User: The target is VacJ from Flavobacterium, and the binder is an antibody Fv. Where do they meet?

Target: MNRSAITITPKQPFIDWANTLTPEFPMEINVLGESHTYLTNPDFDNADKHIKKYYKEIFEEELFGIWTDQNDWPEKLDYKTFCNWFHFEISDWVQDLSNKPLFDNF

Starting design: VH: QVQLVQSGAEVKKPGASVKVSCKASGYTLTKYADHWVRQAPGQGLEWMGRITSDGKVIKYAPRLQDRVTMTRDTSTSTVYMELSSLRSEDTAVYYCARTDSSGNDYWGQGTTVTVSS VL: DVVMTQSPLSLPVTLGQPASISCKSSQSVLGRYGRQLFNWFQQRPGQSPRRLIYEISKRDSGVPDRFSGSGSGTDFTLKISRVEAEDVGVYYCMQFLRGLATFGQGTRLEIK

Predicted starting complex, target first:
Amino acid sequence: MNRSAITITPKQPFIDWANTLTPEFPMEINVLGESHTYLTNPDFDNADKHIKKYYKEIFEEELFGIWTDQNDWPEKLDYKTFCNWFHFEISDWVQDLSNKPLFDNF
Amino acid sequence: QVQLVQSGAEVKKPGASVKVSCKASGYTLTKYADHWVRQAPGQGLEWMGRITSDGKVIKYAPRLQDRVTMTRDTSTSTVYMELSSLRSEDTAVYYCARTDSSGNDYWGQGTTVTVSS
Amino acid sequence: DVVMTQSPLSLPVTLGQPASISCKSSQSVLGRYGRQLFNWFQQRPGQSPRRLIYEISKRDSGVPDRFSGSGSGTDFTLKISRVEAEDVGVYYCMQFLRGLATFGQGTRLEIK
Repeated sequence: MNRSAITITPKQPFIDWANTLTPEFPMEINVLGESHTYLTNPDFDNADKHIKKYYKEIFEEELFGIWTDQNDWPEKLDYKTFCNWFHFEISDWVQDLSNKPLFDNF
Repeated sequence: QVQLVQSGAEVKKPGASVKVSCKASGYTLTKYADHWVRQAPGQGLEWMGRITSDGKVIKYAPRLQDRVTMTRDTSTSTVYMELSSLRSEDTAVYYCARTDSSGNDYWGQGTTVTVSS
Repeated sequence: DVVMTQSPLSLPVTLGQPASISCKSSQSVLGRYGRQLFNWFQQRPGQSPRRLIYEISKRDSGVPDRFSGSGSGTDFTLKISRVEAEDVGVYYCMQFLRGLATFGQGTRLEIK
């Protein structure tokens, strides 16, 4: 597969932010082990450069998935904040075991 | 036990505004949010928006966001919903509802707002 | 907007028999990180609504165990194992994804 993958796992600051928005439906601690995977262009053997190319789009997608009003997003969406809010891993060995087409269901 | 008591019925002309109050007569120990839901005669429920207990996070339904304002007065344990530029289609019963982080859900008795020329 | 579609809209049921109400969403309402902000509400005649089920399947305090919720993604079901006279009313599903809520159009349950 001509892709790399970035997998992120939320840290406590992301959970705390979500809980300020919907305190009546608190996000439980057990979600800290849950992850999301983003397919990217192939890795060029420089992990730091690779994550810095994609981190902001990933951060915005994660925030949008919780809350669409950007006025309630964190003020800074810089790399330092991203690393405080998420753990990430980069995989350059990605295999598609499905025999079905990849597509979005909306 | 929390009770939500809403202000009385209102009759308004098109173009006016209405402000409905919802007063809590109990103590909520945990964090919560107050939602507003309306129901036109013979119709289903329509979510209007919500405001957090600290008043810092407010979200409105997109169809109403230009006309609705929600505020709270913590000194009187009261939440308000104001709807401006009223139309006949805004005739409904308006409910406040409180959801807290302990899984409790409370509803006010409803406030009838009638918009007629 | 996420559209919630209930069926049936009218549900006559014999006392003591089971009832089942379907709710389908126009898009998946499974939130990120397993958030399940999908609820069922009951409105008895002449009364304010009340929540019965939250997070798809969790019963509110004081709700009888004859009420159960299930489903995932786009398809959700409220079941009443044995309908009682006090269950007459209108039932609404609701989702609260990404800070915006929408209700289904309601299902009127009546004793025939």

Advisor: The modelled site includes the target loop from T22 to E28, a helix carrying E61, E62, G65 and I66, the adjoining W67 and T68, and H36 on a strand. The heavy chain mainly faces the loop, while the light chain reaches from there to the helix and strand.

All structures and binding effects here are computed, not measured. Binder residues are marked heavy or light, unmarked residues are the target's, and numbering is sequential along each chain.

User: How would binding shift with light G34->F?

Advisor: It would probably not shift. The glycine, in CDR-L1, only grazes E34, whereas phenylalanine rests against it. An acidic side chain may offer a hydrophobic ring little reward. The start remains the best design so far.

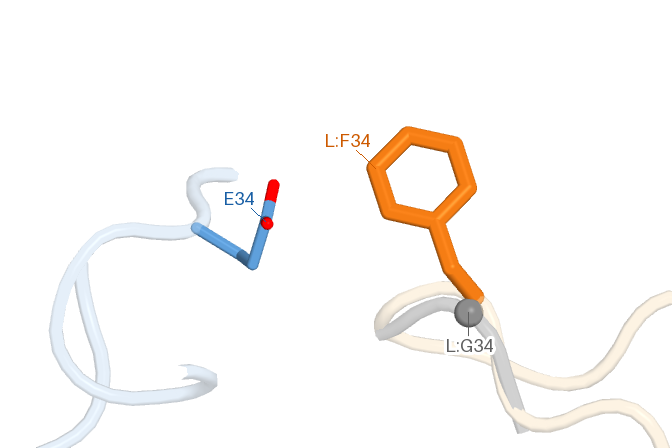
Light G34->F beside target E34, with the old side chain gray, the new one orange and target residues blue. Throughout, dashed lines are the polar contacts of just the one model drawn; only those that persist from model to model count as bonds in the text.

User: Is binding lost with light Y33->Q + light L37->I?

Advisor: No, it's predicted to be preserved. The CDR-L1 tyrosine lies against P10, F14, V31, E34 and H36, and hydrogen-bonds to H36 and E62. Glutamine contacts just M27 and E34, while isoleucine keeps leucine's contact with F25. Light R32 trades E61 and G65 for bonds to H36 and E62, which may compensate. Neither substitution is kept.

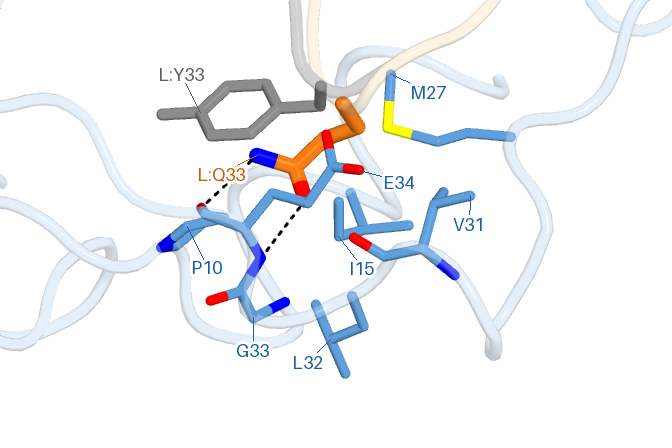
Light Y33->Q among target residues including P10, M27, V31 and E34.

User: Is light R32->V + light R35->T better, worse or a tie?

Advisor: A predicted tie. Valine gives up light R32's salt bridge and backbone hydrogen bond with E61, but stays against H36 and G65 and adds I66. Threonine loses light R35's hydrogen bond to T22 and hardly reaches M27. Those polar links may be dispensable, or offset by the new packing. The pair is set aside.

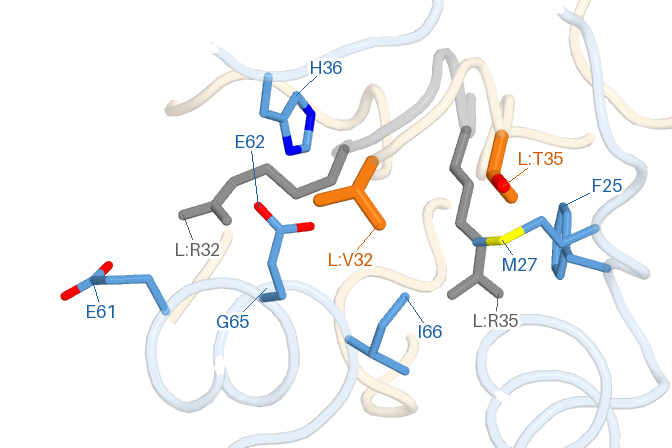
Light R32->V + light R35->T near target M27, H36, E61, G65 and I66.

User: What happens to binding with heavy A33->K + light R32->H?

Advisor: It would likely weaken greatly. At the start, heavy A33 in CDR-H1 sits against E24 and light R32 pairs with E61. The variant cannot be placed reliably, so its contacts are unknown. Lysine may be too long for alanine's space, but this design cannot separate the two substitutions, and both are dropped.

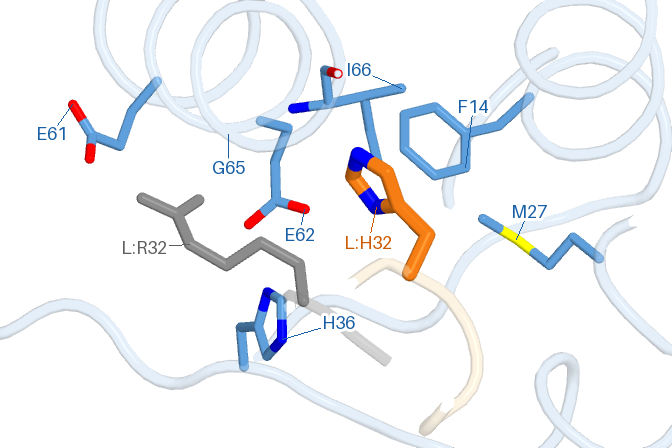
Light R32->H, with the variant laid onto the earlier design's pose, near target H36, E61, E62 and I66.

User: Is binding lost with heavy A33->H alone?

Advisor: Yes, predicted binding declines sharply. No trustworthy pose shows what replaces alanine's contact with E24. Both larger residues at this position appear in much poorer designs, which suggests that room is tight. Alanine stays.

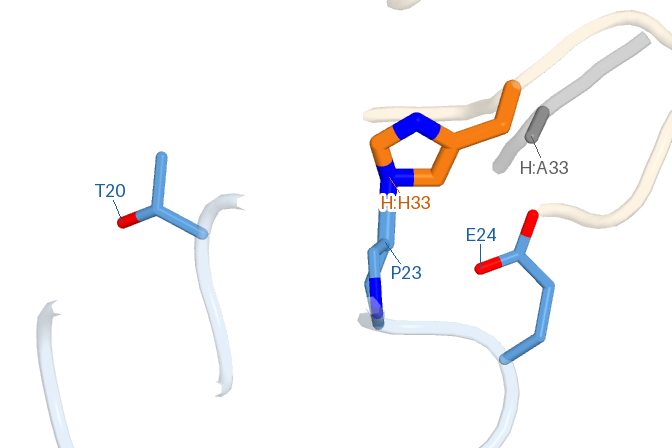
Heavy A33->H with target T20, P23 and E24.

User: How would you tag heavy K31->P + heavy R50->G: better, worse or tie?

Advisor: Worse, by a large predicted margin. Heavy K31 leans on P23, while heavy R50 in CDR-H2 forms a salt bridge with E24 and a hydrogen bond to the L21 backbone. The variant's placement is uncertain. Glycine cannot supply arginine's bonds, and proline could distort CDR-H1, so either might be responsible. The start is still the best design so far.

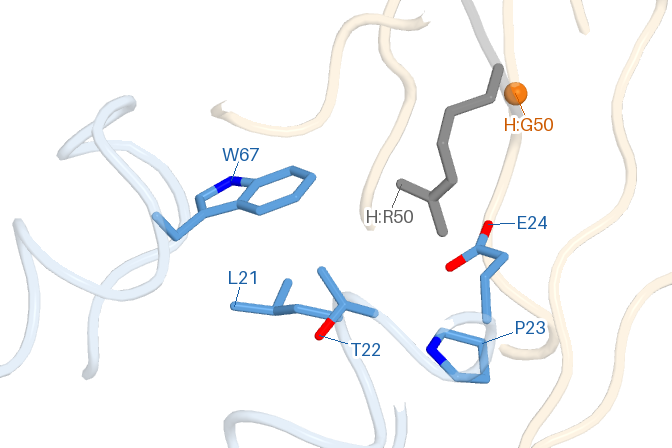
Heavy R50->G near target L21, P23, E24 and W67.

User: How would binding respond to heavy S101->R?

Advisor: It would likely weaken. Both residues meet P26 from CDR-H3. Elsewhere, heavy K31 leaves P23 and heavy T99 leaves F25, although light R32 gains E62 and I66, and light F96 gains E24. The bulky arginine may nudge the interface into a poorer fit, and it is not kept.

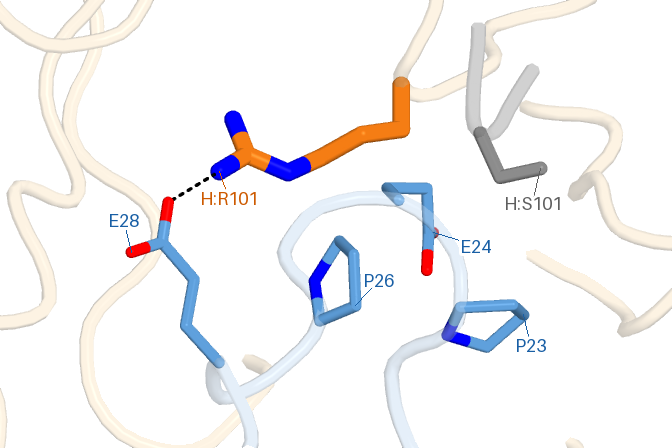
Heavy S101->R with target P23, E24, P26 and E28.

User: Does heavy T99->M cost any binding?

Advisor: No, the prediction is a gain. Threonine, in CDR-H3, touches E24 and F25, whereas methionine touches only E24, and light R98 also loses F64. These contacts don't explain the improvement, though a flexible, nonpolar side chain may fill the space better. This becomes the best design so far.

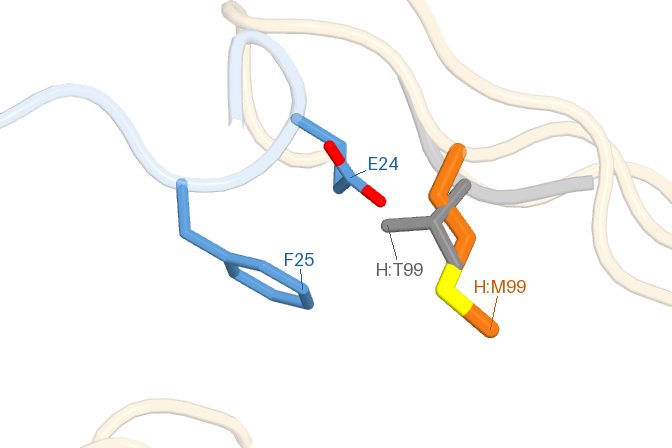
Heavy T99->M beside target E24 and F25.

User: On that background, is light R32->Y better, worse or a tie?

Advisor: A computed tie. Tyrosine keeps the contacts with H36 and G65, adds E62, and hydrogen-bonds to E61 where arginine has a salt bridge. As with valine, positive charge seems optional here. The substitution is not carried forward.

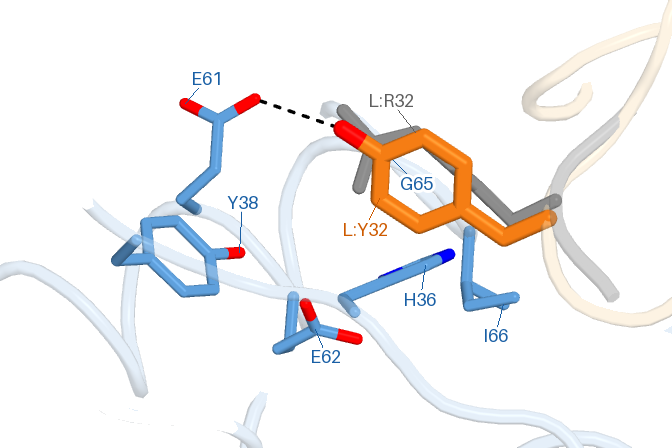
Light R32->Y near target H36, E61, E62 and G65.

User: How would binding shift with light G99->S?

Advisor: It would probably stay level. Glycine in CDR-L3 scarcely meets W67, while serine settles against it and hydrogen-bonds to T68. Heavy K59 gains a salt bridge with D69, and heavy K31 loses P23. The new polar bonds may only repay the cost of displacing water. Glycine stays.

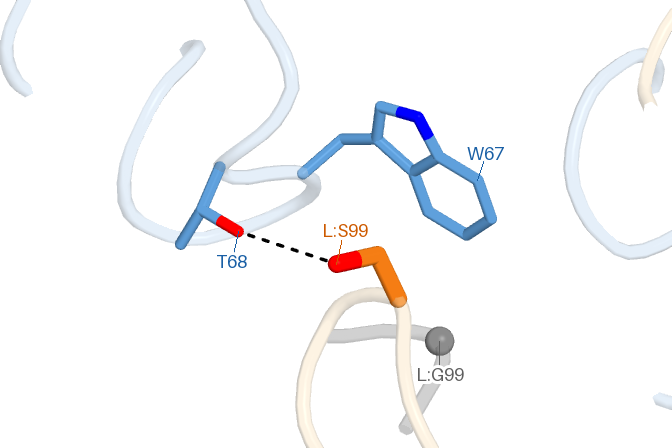
Light G99->S beside target W67 and T68.

User: Is binding lost with heavy S101->E?

Advisor: No, it's expected to hold. Glutamate contacts P26 as serine does, and heavy K31 again leaves P23. That loss alone is therefore unlikely to explain arginine's setback here. Charge or bulk may matter, though the two backgrounds differ. Serine is retained.

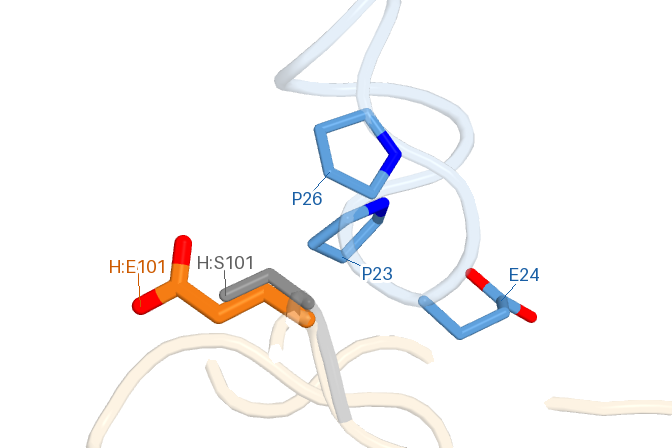
Heavy S101->E with target P23, E24 and P26.

User: Better, worse or tie for heavy R50->D?

Advisor: Far worse, in the prediction. Arginine's bonds to E24 and the L21 backbone disappear, and aspartate puts a negative charge near E24. Lost attraction and added repulsion plausibly outweigh light R32's new contacts with E62 and I66. This also fits the poor result of the design with glycine here. Heavy R50 stays.

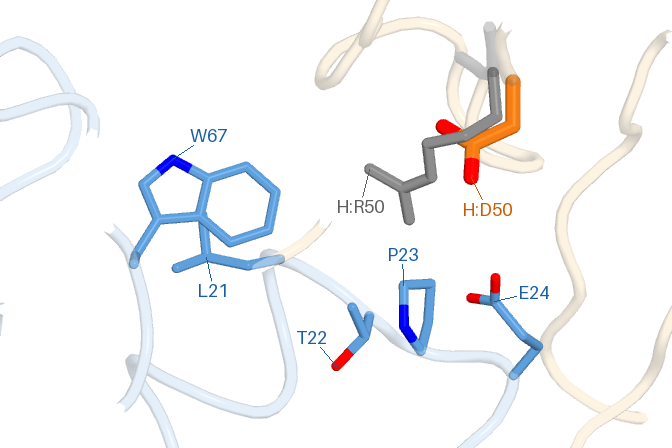
Heavy R50->D near target L21, P23, E24 and W67.

User: What would light R98->M do to binding?

Advisor: It would probably strengthen it. Arginine in CDR-L3 lies along G65, I66 and T68 without a salt bridge. Methionine keeps those contacts and adds W67, so a nonpolar chain seems to suit this patch. Other gains may contribute: heavy K59 pairs with D69, light Y33 meets V31, and light Y54 meets F25. It joins heavy M99 in the best design so far.

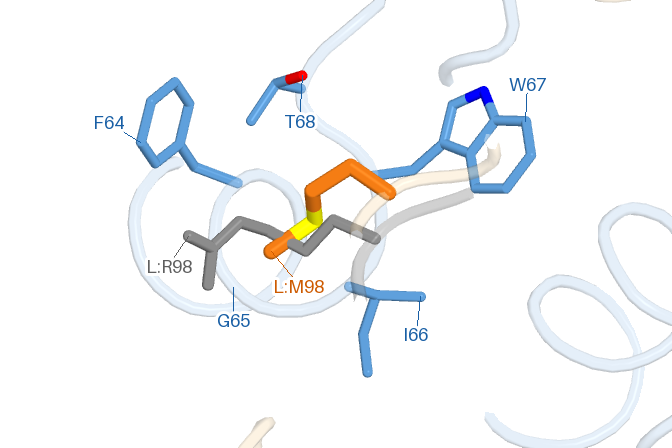
Light R98->M alongside target F64, G65, I66, W67 and T68.

User: Is binding lost with light R32->H + light R35->Q?

Advisor: No, predicted binding improves. In the best design so far, light R32 forms salt bridges with E61 and E62 and hydrogen bonds to H36, Y38 and the E61 backbone. Histidine instead nestles against H36, E62, G65 and I66, hydrogen-bonding to E62 and, through its own backbone, to H36. Glutamine loses light R35's bond to T22 and only brushes M27 and I66.

Light F96 gains T22 and E24, while light L37 and light Y54 leave F25 and heavy K59 loses D69. Histidine's compact fit may help, but neither substitution can take sole credit. Both are carried forward, and the result points to heavy A33->K as the likelier problem in the earlier pair containing this histidine.

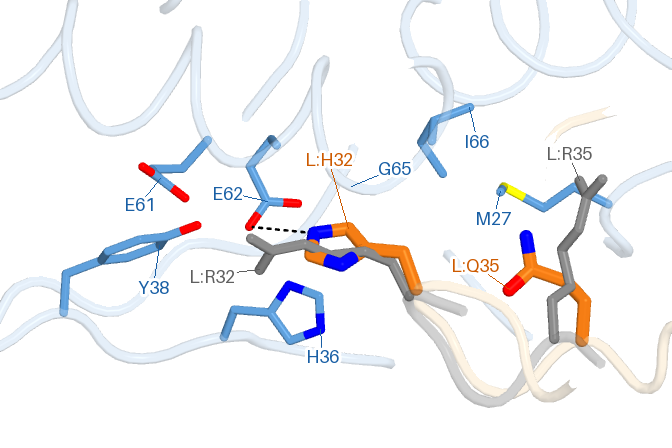
Light R32->H + light R35->Q near target M27, H36, E61, E62 and I66.

User: Does light Y54->R come out better, worse or tied?

Advisor: Tied, as modelled. This framework position is barely within reach of F25 with either side chain, so it probably contributes little. Tyrosine stays.

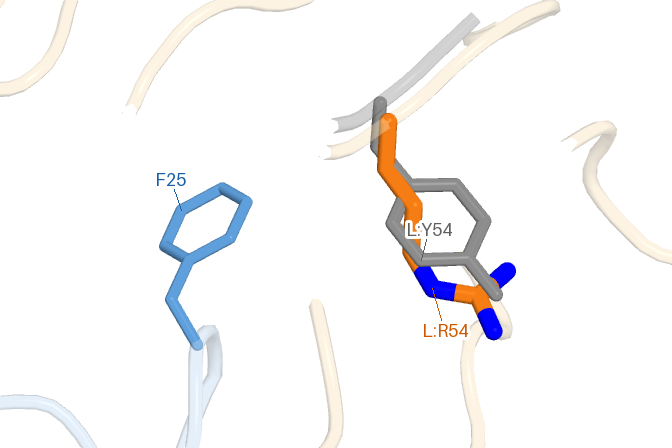
Light Y54->R beside target F25.

User: Which design ranks highest overall?

Advisor: The one with heavy T99->M + light R32->H + light R35->Q + light R98->M. It is predicted to bind far better than the start, and its interface is modelled with confidence.

Final design: VH: QVQLVQSGAEVKKPGASVKVSCKASGYTLTKYADHWVRQAPGQGLEWMGRITSDGKVIKYAPRLQDRVTMTRDTSTSTVYMELSSLRSEDTAVYYCARMDSSGNDYWGQGTTVTVSS VL: DVVMTQSPLSLPVTLGQPASISCKSSQSVLGHYGQQLFNWFQQRPGQSPRRLIYEISKRDSGVPDRFSGSGSGTDFTLKISRVEAEDVGVYYCMQFLMGLATFGQGTRLEIK

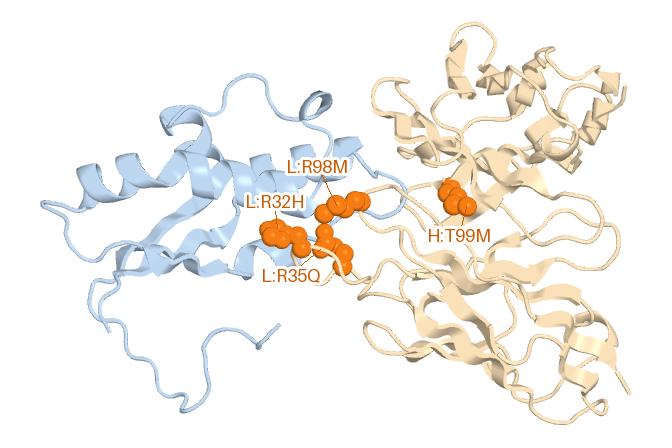
The whole final complex, with the target pale blue, the binder pale orange and side chains that differ from the start as orange spheres.

User: What does this target want from a binder?

Advisor: The predictions favor a close fit around E24: a positive arginine at heavy 50, a small alanine at heavy 33 and methionine at heavy 99. Heavy H35 hydrogen-bonds to E24 and light F96 covers the same loop, though neither is varied.

Along G65 to T68, they favor nonpolar methionine over arginine at light 98. Near H36 and the helix, they favor histidine at light 32 together with glutamine at light 35, even though arginine offers salt bridges. Light Y33 makes broad contact, yet a paired substitution replaces it without clear cost, and extra contacts at light 34 or light 99 bring no clear benefit.

They argue against large side chains at heavy 33, against removing or reversing the charge at heavy 50 and, less strongly, against arginine at heavy 101.